The problem at this site is to cover hydrophobic side chains and satisfy the backbone of an exposed strand, all among acidic residues that are costly to pull out of water. The target is general transcription and DNA repair factor IIH subunit TFB5 from Nematocida, and the binder is a nanobody. Every structure and every change in binding described here is a computed prediction, with nothing measured.

Target sequence: MVKAIKGALIECDPSIKQIIIRLNRESNFIIQEIDDNTLFIDNKYIRRIEEETERMLSYIVKKNFE

Starting nanobody, numbered sequentially along the chain: EVQLVESGGGLVQPGGSLRLSCAASRFTISKYSMYWVRQAPGKGLEWVSEINQDGSYTKYPDSVKGRFTISRDNAKNTLYLQMNSLRPEDTAVYYCAAGIDLPHFRIVYLGGPYRGQGTLVTVSS

Predicted complex (target, then binder):
Amino acid sequence: MVKAIKGALIECDPSIKQIIIRLNRESNFIIQEIDDNTLFIDNKYIRRIEEETERMLSYIVKKNFE
Amino acid sequence: EVQLVESGGGLVQPGGSLRLSCAASRFTISKYSMYWVRQAPGKGLEWVSEINQDGSYTKYPDSVKGRFTISRDNAKNTLYLQMNSLRPEDTAVYYCAAGIDLPHFRIVYLGGPYRGQGTLVTVSS
């Protein structure tokens, strides 16, 4: 089965990688863990991963200022 | 619509050389780190090379270091991969991609506006 690859590599710090892995528990978008700093993901989820990662990090910042 | 178009693949004998090209349209590659990745039949995706915006930094995994050279010609808006001393295990579809920096991570996008169809390299006697 020869198909064009549909996905994206996310390159990030290990702490951010763990956030993304946590998000993966609900949707299973991770196709391959490449190394400590790199994930290969289903490109259908790129926008959701961006939004949810930013939301989670923004929540952490907001909570620290309350 | 942004496109990346890979070319230069083909059938070569072990020990041979090929030069892959990646032509970009509707965006300026000089603003982005560029990548080559590959996928062998029935295997997972493998990172092959990275080059920063002005070409001052390149990176290779040990499997290709010393044999492959990534380069870019920003004036022609084109990325290259020179592959020497090719081996049967280099057989794969090769893709180029651009890195997009976000606040917390970089995305190397293989689909959507930055996708390519890839170019097939077959190394066989």

In the starting model, CDR3 runs along the target strand, with binder R106, V108 and L110 making backbone hydrogen bonds to target E11, L9 and G7, respectively. Binder F105 sits between that strand and a helix, while the framework rests against target I5 and F40. Each design is made from the best variant so far, the incumbent, and compared with it. All substitutions are in the binder.

R106Y+G112I scores below the starting design and is dropped. In CDR3, R106 forms a salt bridge with target E11 as well as its backbone bond, while G112 has no steady contact. Tyrosine removes the charge and isoleucine restricts a flexible backbone, but the variant cannot be placed reliably on the target, and either change could be responsible.

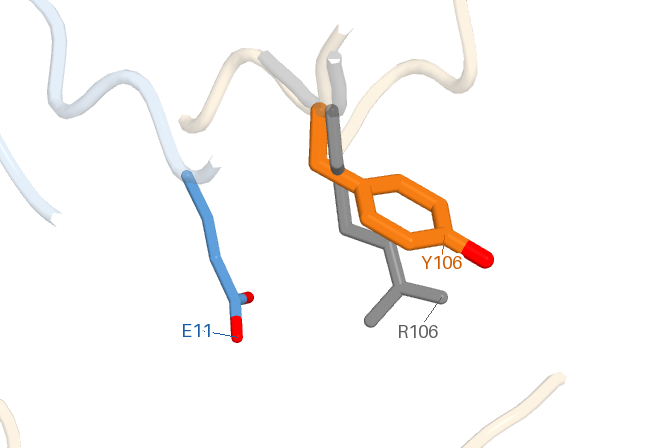
R106Y beside target E11, with the old side chain in gray, the new one in orange and the target in blue. These views use one predicted model apiece and draw its polar contacts as dashes; the text counts only contacts that most of the models share.

L110V scores about level with the start, which remains the incumbent. The shorter side chain still touches target I5 but no longer reaches F40, and the backbone bond to target G7 survives. That extra reach seems to count for little.

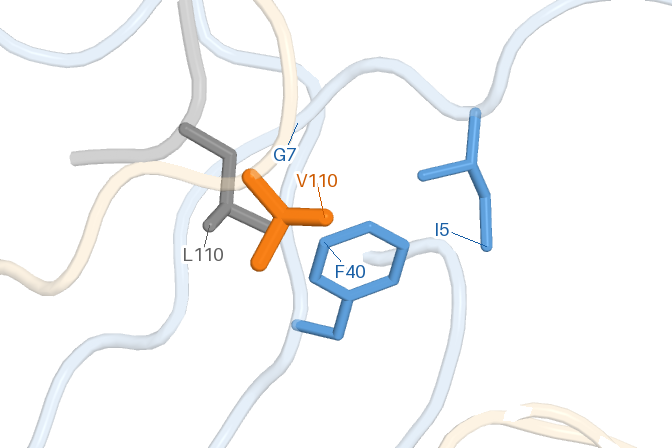
L110V with target I5, G7 and F40.

Y109H is expected to help, and it becomes the incumbent. The CDR3 tyrosine lies against I46 on the target helix, whereas histidine only grazes target G7, A8 and I46. Since the prediction improves with less packing, I suspect that the larger ring fits this corner poorly.

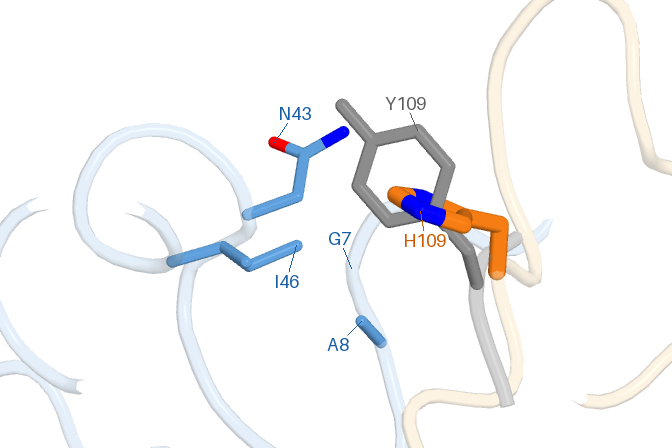
Y109H near target G7, A8, N43 and I46.

With F105W+V108L, the design scores far below the incumbent. F105 normally nestles among target I10, C12, I49 and E50, and V108 lies against target L9. Both replacements are hydrophobic but larger, so crowding is plausible, although the model finds no dependable arrangement in which to check it or to separate the two.

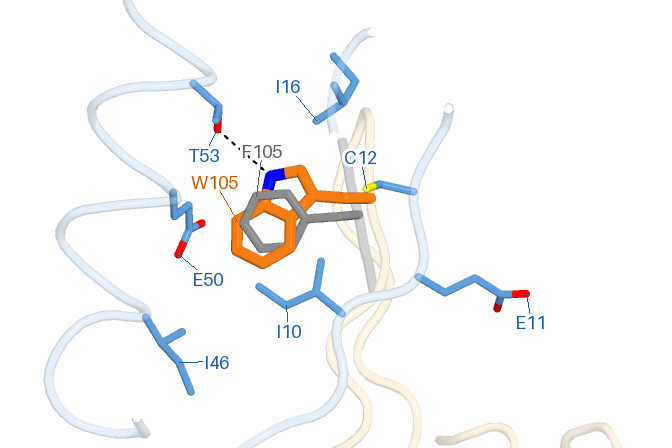
F105W among target I10, C12, I16, E50 and T53.

H104R+R106N is expected to hurt badly. In the incumbent, H104 hydrogen-bonds to target E54 and rests against E54 and L57 on the helix, while R106 pairs with target E11. The substitutions disturb both polar sites together, and the resulting pose is too uncertain to show whether the new arginine finds an acidic partner.

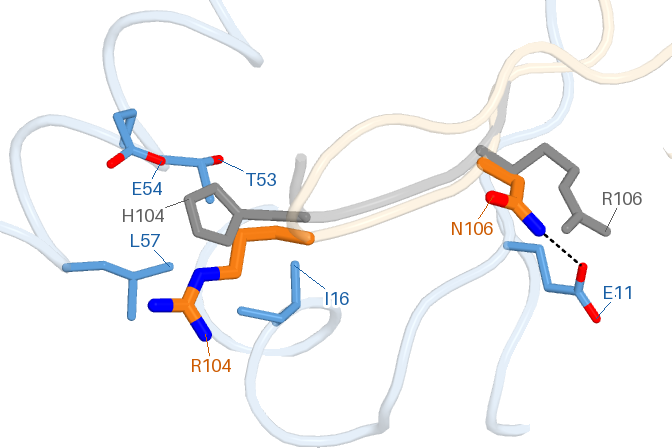
H104R+R106N with target E11, I16, T53, E54 and L57.

F105L+V108Y also falls far below the incumbent. Leucine takes the aromatic ring out of the hollow by target I10 and C12, and tyrosine puts a ring where the compact valine meets target L9. An underfilled hollow and a crowded strand are both reasonable guesses, but there is no trustworthy pose to decide between them.

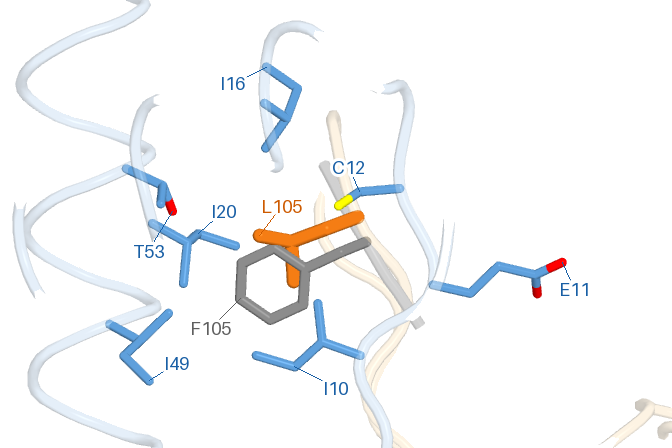
F105L among target I10, C12, I16, I20 and I49.

H109D scores above the incumbent and is carried forward. Where histidine only brushes the surface, aspartate hydrogen-bonds to target N43 and sits against I46. An acid may seem an odd match for a site with so many carboxylates, but its local partner is an amide that can donate a hydrogen bond. A short acceptor apparently suits this spot better than either ring.

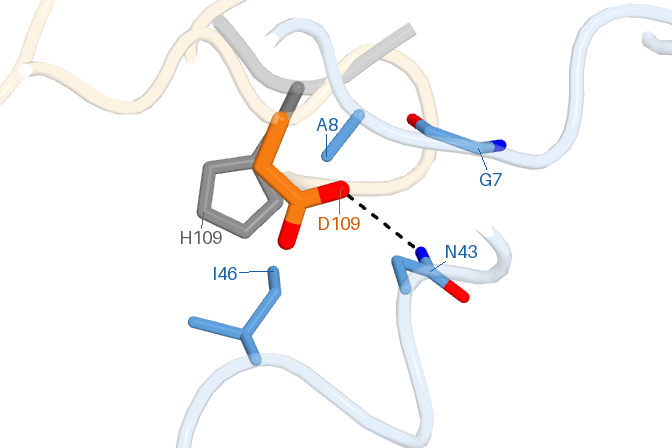
H109D near target G7, A8, N43 and I46.

E50Y, in the binder's CDR2, makes little predicted difference and is not kept. The original glutamate lies close to target E11, and tyrosine removes that pairing of like charges without making a steady contact of its own. Some CDR3 packing is lost too, including binder H104 against target E54 and binder I107 against target I10. Either the repulsion is mild or those losses offset the relief.

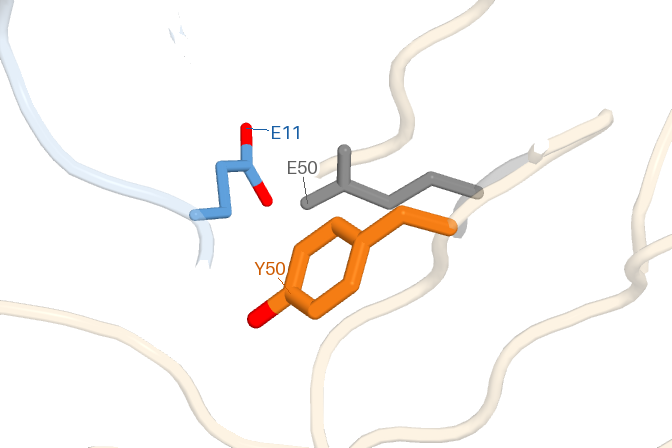
Binder E50Y beside target E11.

H104Y scores about the same as the incumbent, so histidine stays. Tyrosine covers the same helical patch, target T53, E54 and L57, but gives up the hydrogen bond to E54, and binder F105 loses touch with target I20. This suggests that a ring lying on the helix can serve without that bond.

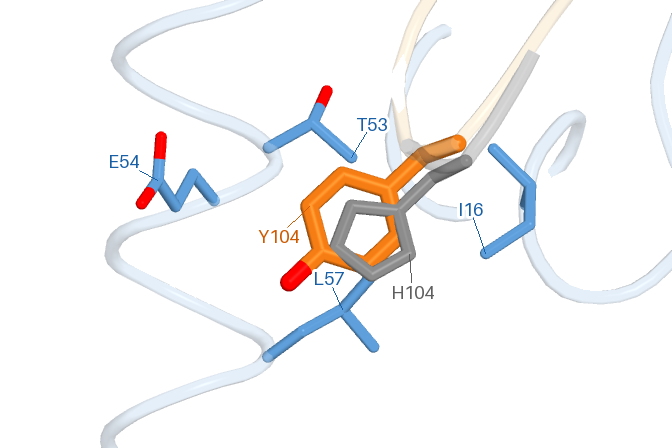
H104Y with target I16, T53, E54 and L57.

P103G+D109Y is expected to hurt a great deal. The restored tyrosine still meets target I46 but lacks the bond to N43, and binder H104 loses its hold on target E54. Neither proline nor glycine at 103 makes a steady contact, although glycine may loosen the loop. The result agrees with the earlier ranking at 109, but the share due to each substitution is unknown.

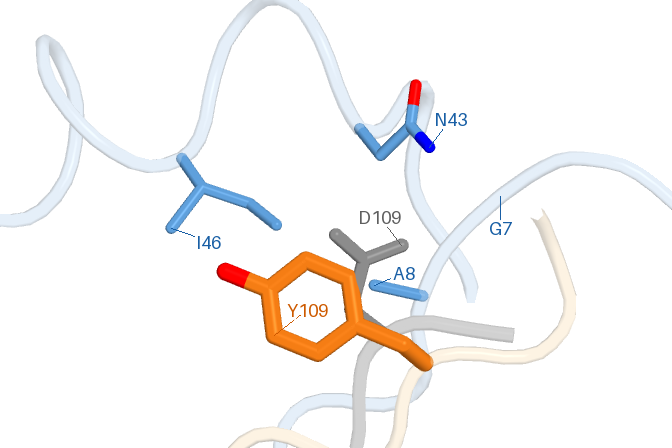
D109Y near target G7, A8, N43 and I46.

R106S leaves predicted binding essentially unchanged, and the incumbent stands. Serine preserves the backbone bond to target E11 while giving up the salt bridge, so the charge pair appears dispensable here. Loss of charge alone is therefore an unlikely explanation for the earlier designs carrying tyrosine or asparagine at 106.

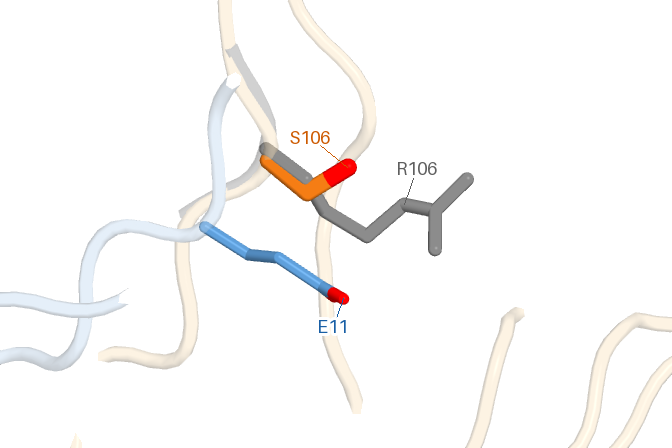
R106S beside target E11.

P103K+I107V scores above the incumbent, and both substitutions are kept. Lysine reaches the helix, which proline does not, lying against target E54 and forming a salt bridge with it. Valine retains the contact with target I46 but gives up I10. The interface also shifts elsewhere: binder K59 pairs with target D35 and binder W47 meets target L9, while binder G111 loses a backbone bond to target G7. The new lysine is an attractive explanation, but neither substitution is tested alone.

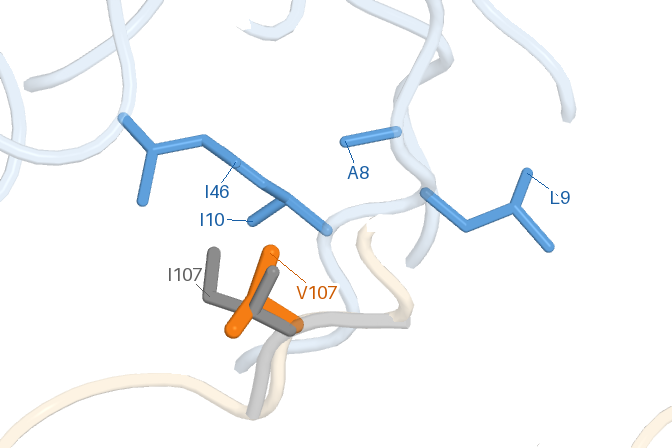
I107V with target A8, L9, I10 and I46.

V107D scores far below this new incumbent. The valine lies against target I46, and with aspartate in its place the model no longer settles on a convincing complex. The likely cost is that of pressing a carboxylate against a hydrophobic surface that accepts both valine and isoleucine.

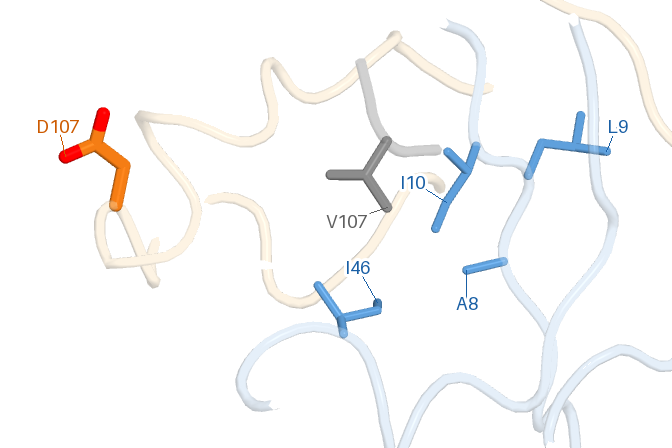
V107D laid onto the earlier design's pose, with target A8, L9, I10 and I46.

F105N+V108L is expected to hurt severely. Asparagine still touches target I10 and hydrogen-bonds to target E50, but the ring's contacts with target C12 and I49 are gone. Leucine keeps both the backbone bond and the packing with target L9. The contacts point toward lost hydrophobic burial at 105, though leucine may contribute, since both designs containing it fare poorly.

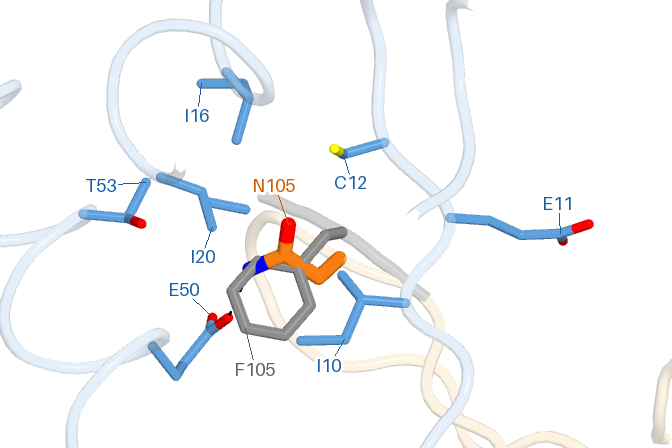
F105N among target I10, C12, I16, E50 and T53.

V108W on its own lands far below the incumbent. Tryptophan maintains valine's backbone bond and packing with target L9 and also reaches E11, so the local contacts do not explain the drop. Farther away, binder W47 leaves target L9 and binder K59 loses target D35, while other framework contacts form. The bulky ring may be changing how the whole nanobody sits.

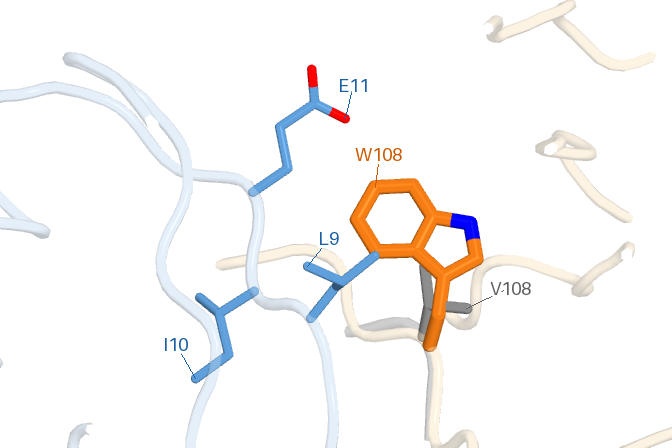
V108W with target L9, I10 and E11.

L102Y scores on a par with the incumbent and is set aside. This CDR3 leucine rests on target E50, and tyrosine extends the contact to target I46. Some packing disappears elsewhere, including binder H104 against target E54, so the larger side chain seems only to trade one contact for another.

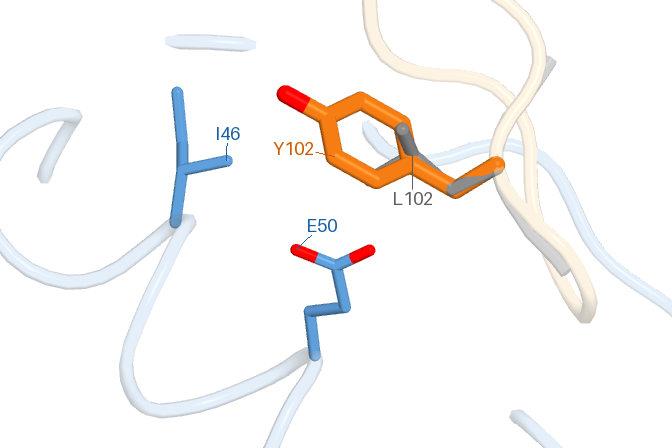
L102Y beside target I46 and E50.

F105H is expected to hurt, and phenylalanine stays. Histidine still meets target I10, C12 and E50 but no longer reaches I49. Because this substitution comes alone, it is the clearest evidence about position 105: a smaller, more polar ring appears to fill the hollow between strand and helix less well.

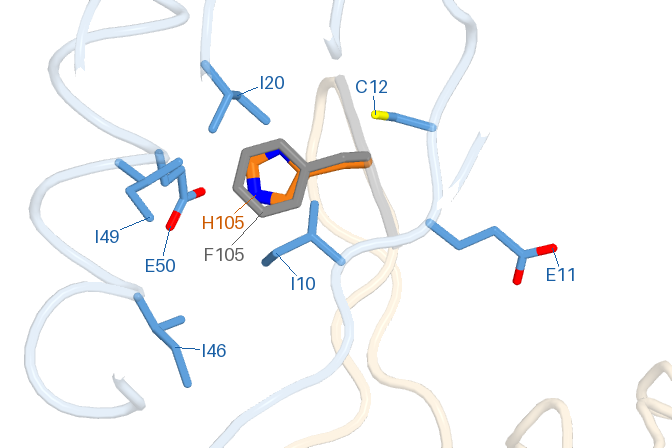
F105H among target I10, C12, I49 and E50.

Y35W+L110F comes out about even with the incumbent and is not adopted. In CDR1, tryptophan exchanges tyrosine's hydrogen bond to target E11 for packing on the same residue. Phenylalanine at 110 keeps the backbone bond to target G7 and spreads onto L9 and F40, but binder V108 and W47 lose their packing with L9. The pair seems to redistribute the interface without a net gain.

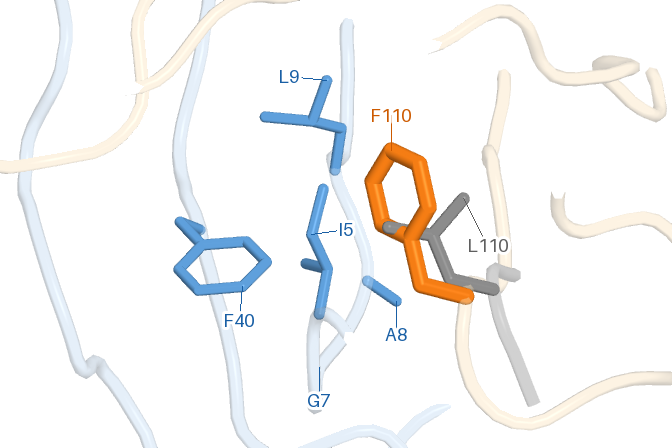
L110F with target I5, G7, A8, L9 and F40.

The best design overall carries P103K+I107V+Y109D relative to the start and scores far above it. Its modelled interface is moderately confident, so the individual contacts deserve some caution.

Final nanobody sequence: EVQLVESGGGLVQPGGSLRLSCAASRFTISKYSMYWVRQAPGKGLEWVSEINQDGSYTKYPDSVKGRFTISRDNAKNTLYLQMNSLRPEDTAVYYCAAGIDLKHFRVVDLGGPYRGQGTLVTVSS

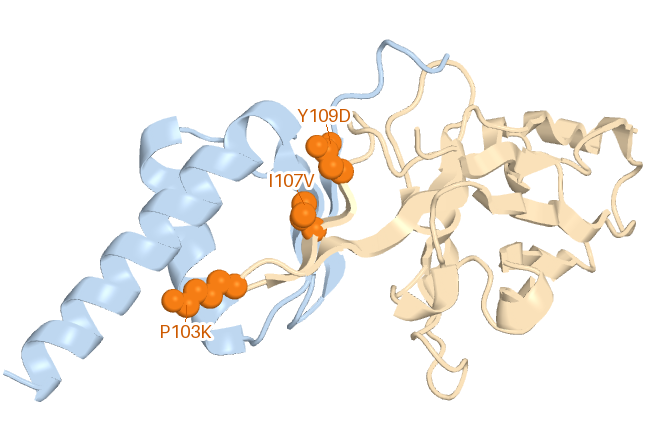
The whole final complex, with the target in pale blue, the binder in pale orange and the side chains of P103K+I107V+Y109D as orange spheres.

For this target, the predictions favor a CDR3 that pairs its backbone with the exposed strand through positions 106, 108 and 110, backed by framework packing around target I5, L9 and F40. The core of that loop does best with phenylalanine at 105, a compact aliphatic residue at 107 and valine at 108. Around the core, they favor a short hydrogen-bond acceptor at 109 facing target N43 and a ring at 104 lying on the helix. Lysine at 103, facing target E54, is supported only in combination with valine at 107. There is latitude at 102, 106 and 110, where some quite different side chains score alike.

The changes expected to hurt are a more polar residue at 105, an acid at 107, a bulky ring at 108 and tyrosine at 109. Added contact does not in itself improve predicted binding here: the favored side chains are those that fit the available space and place polar groups beside a suitable partner.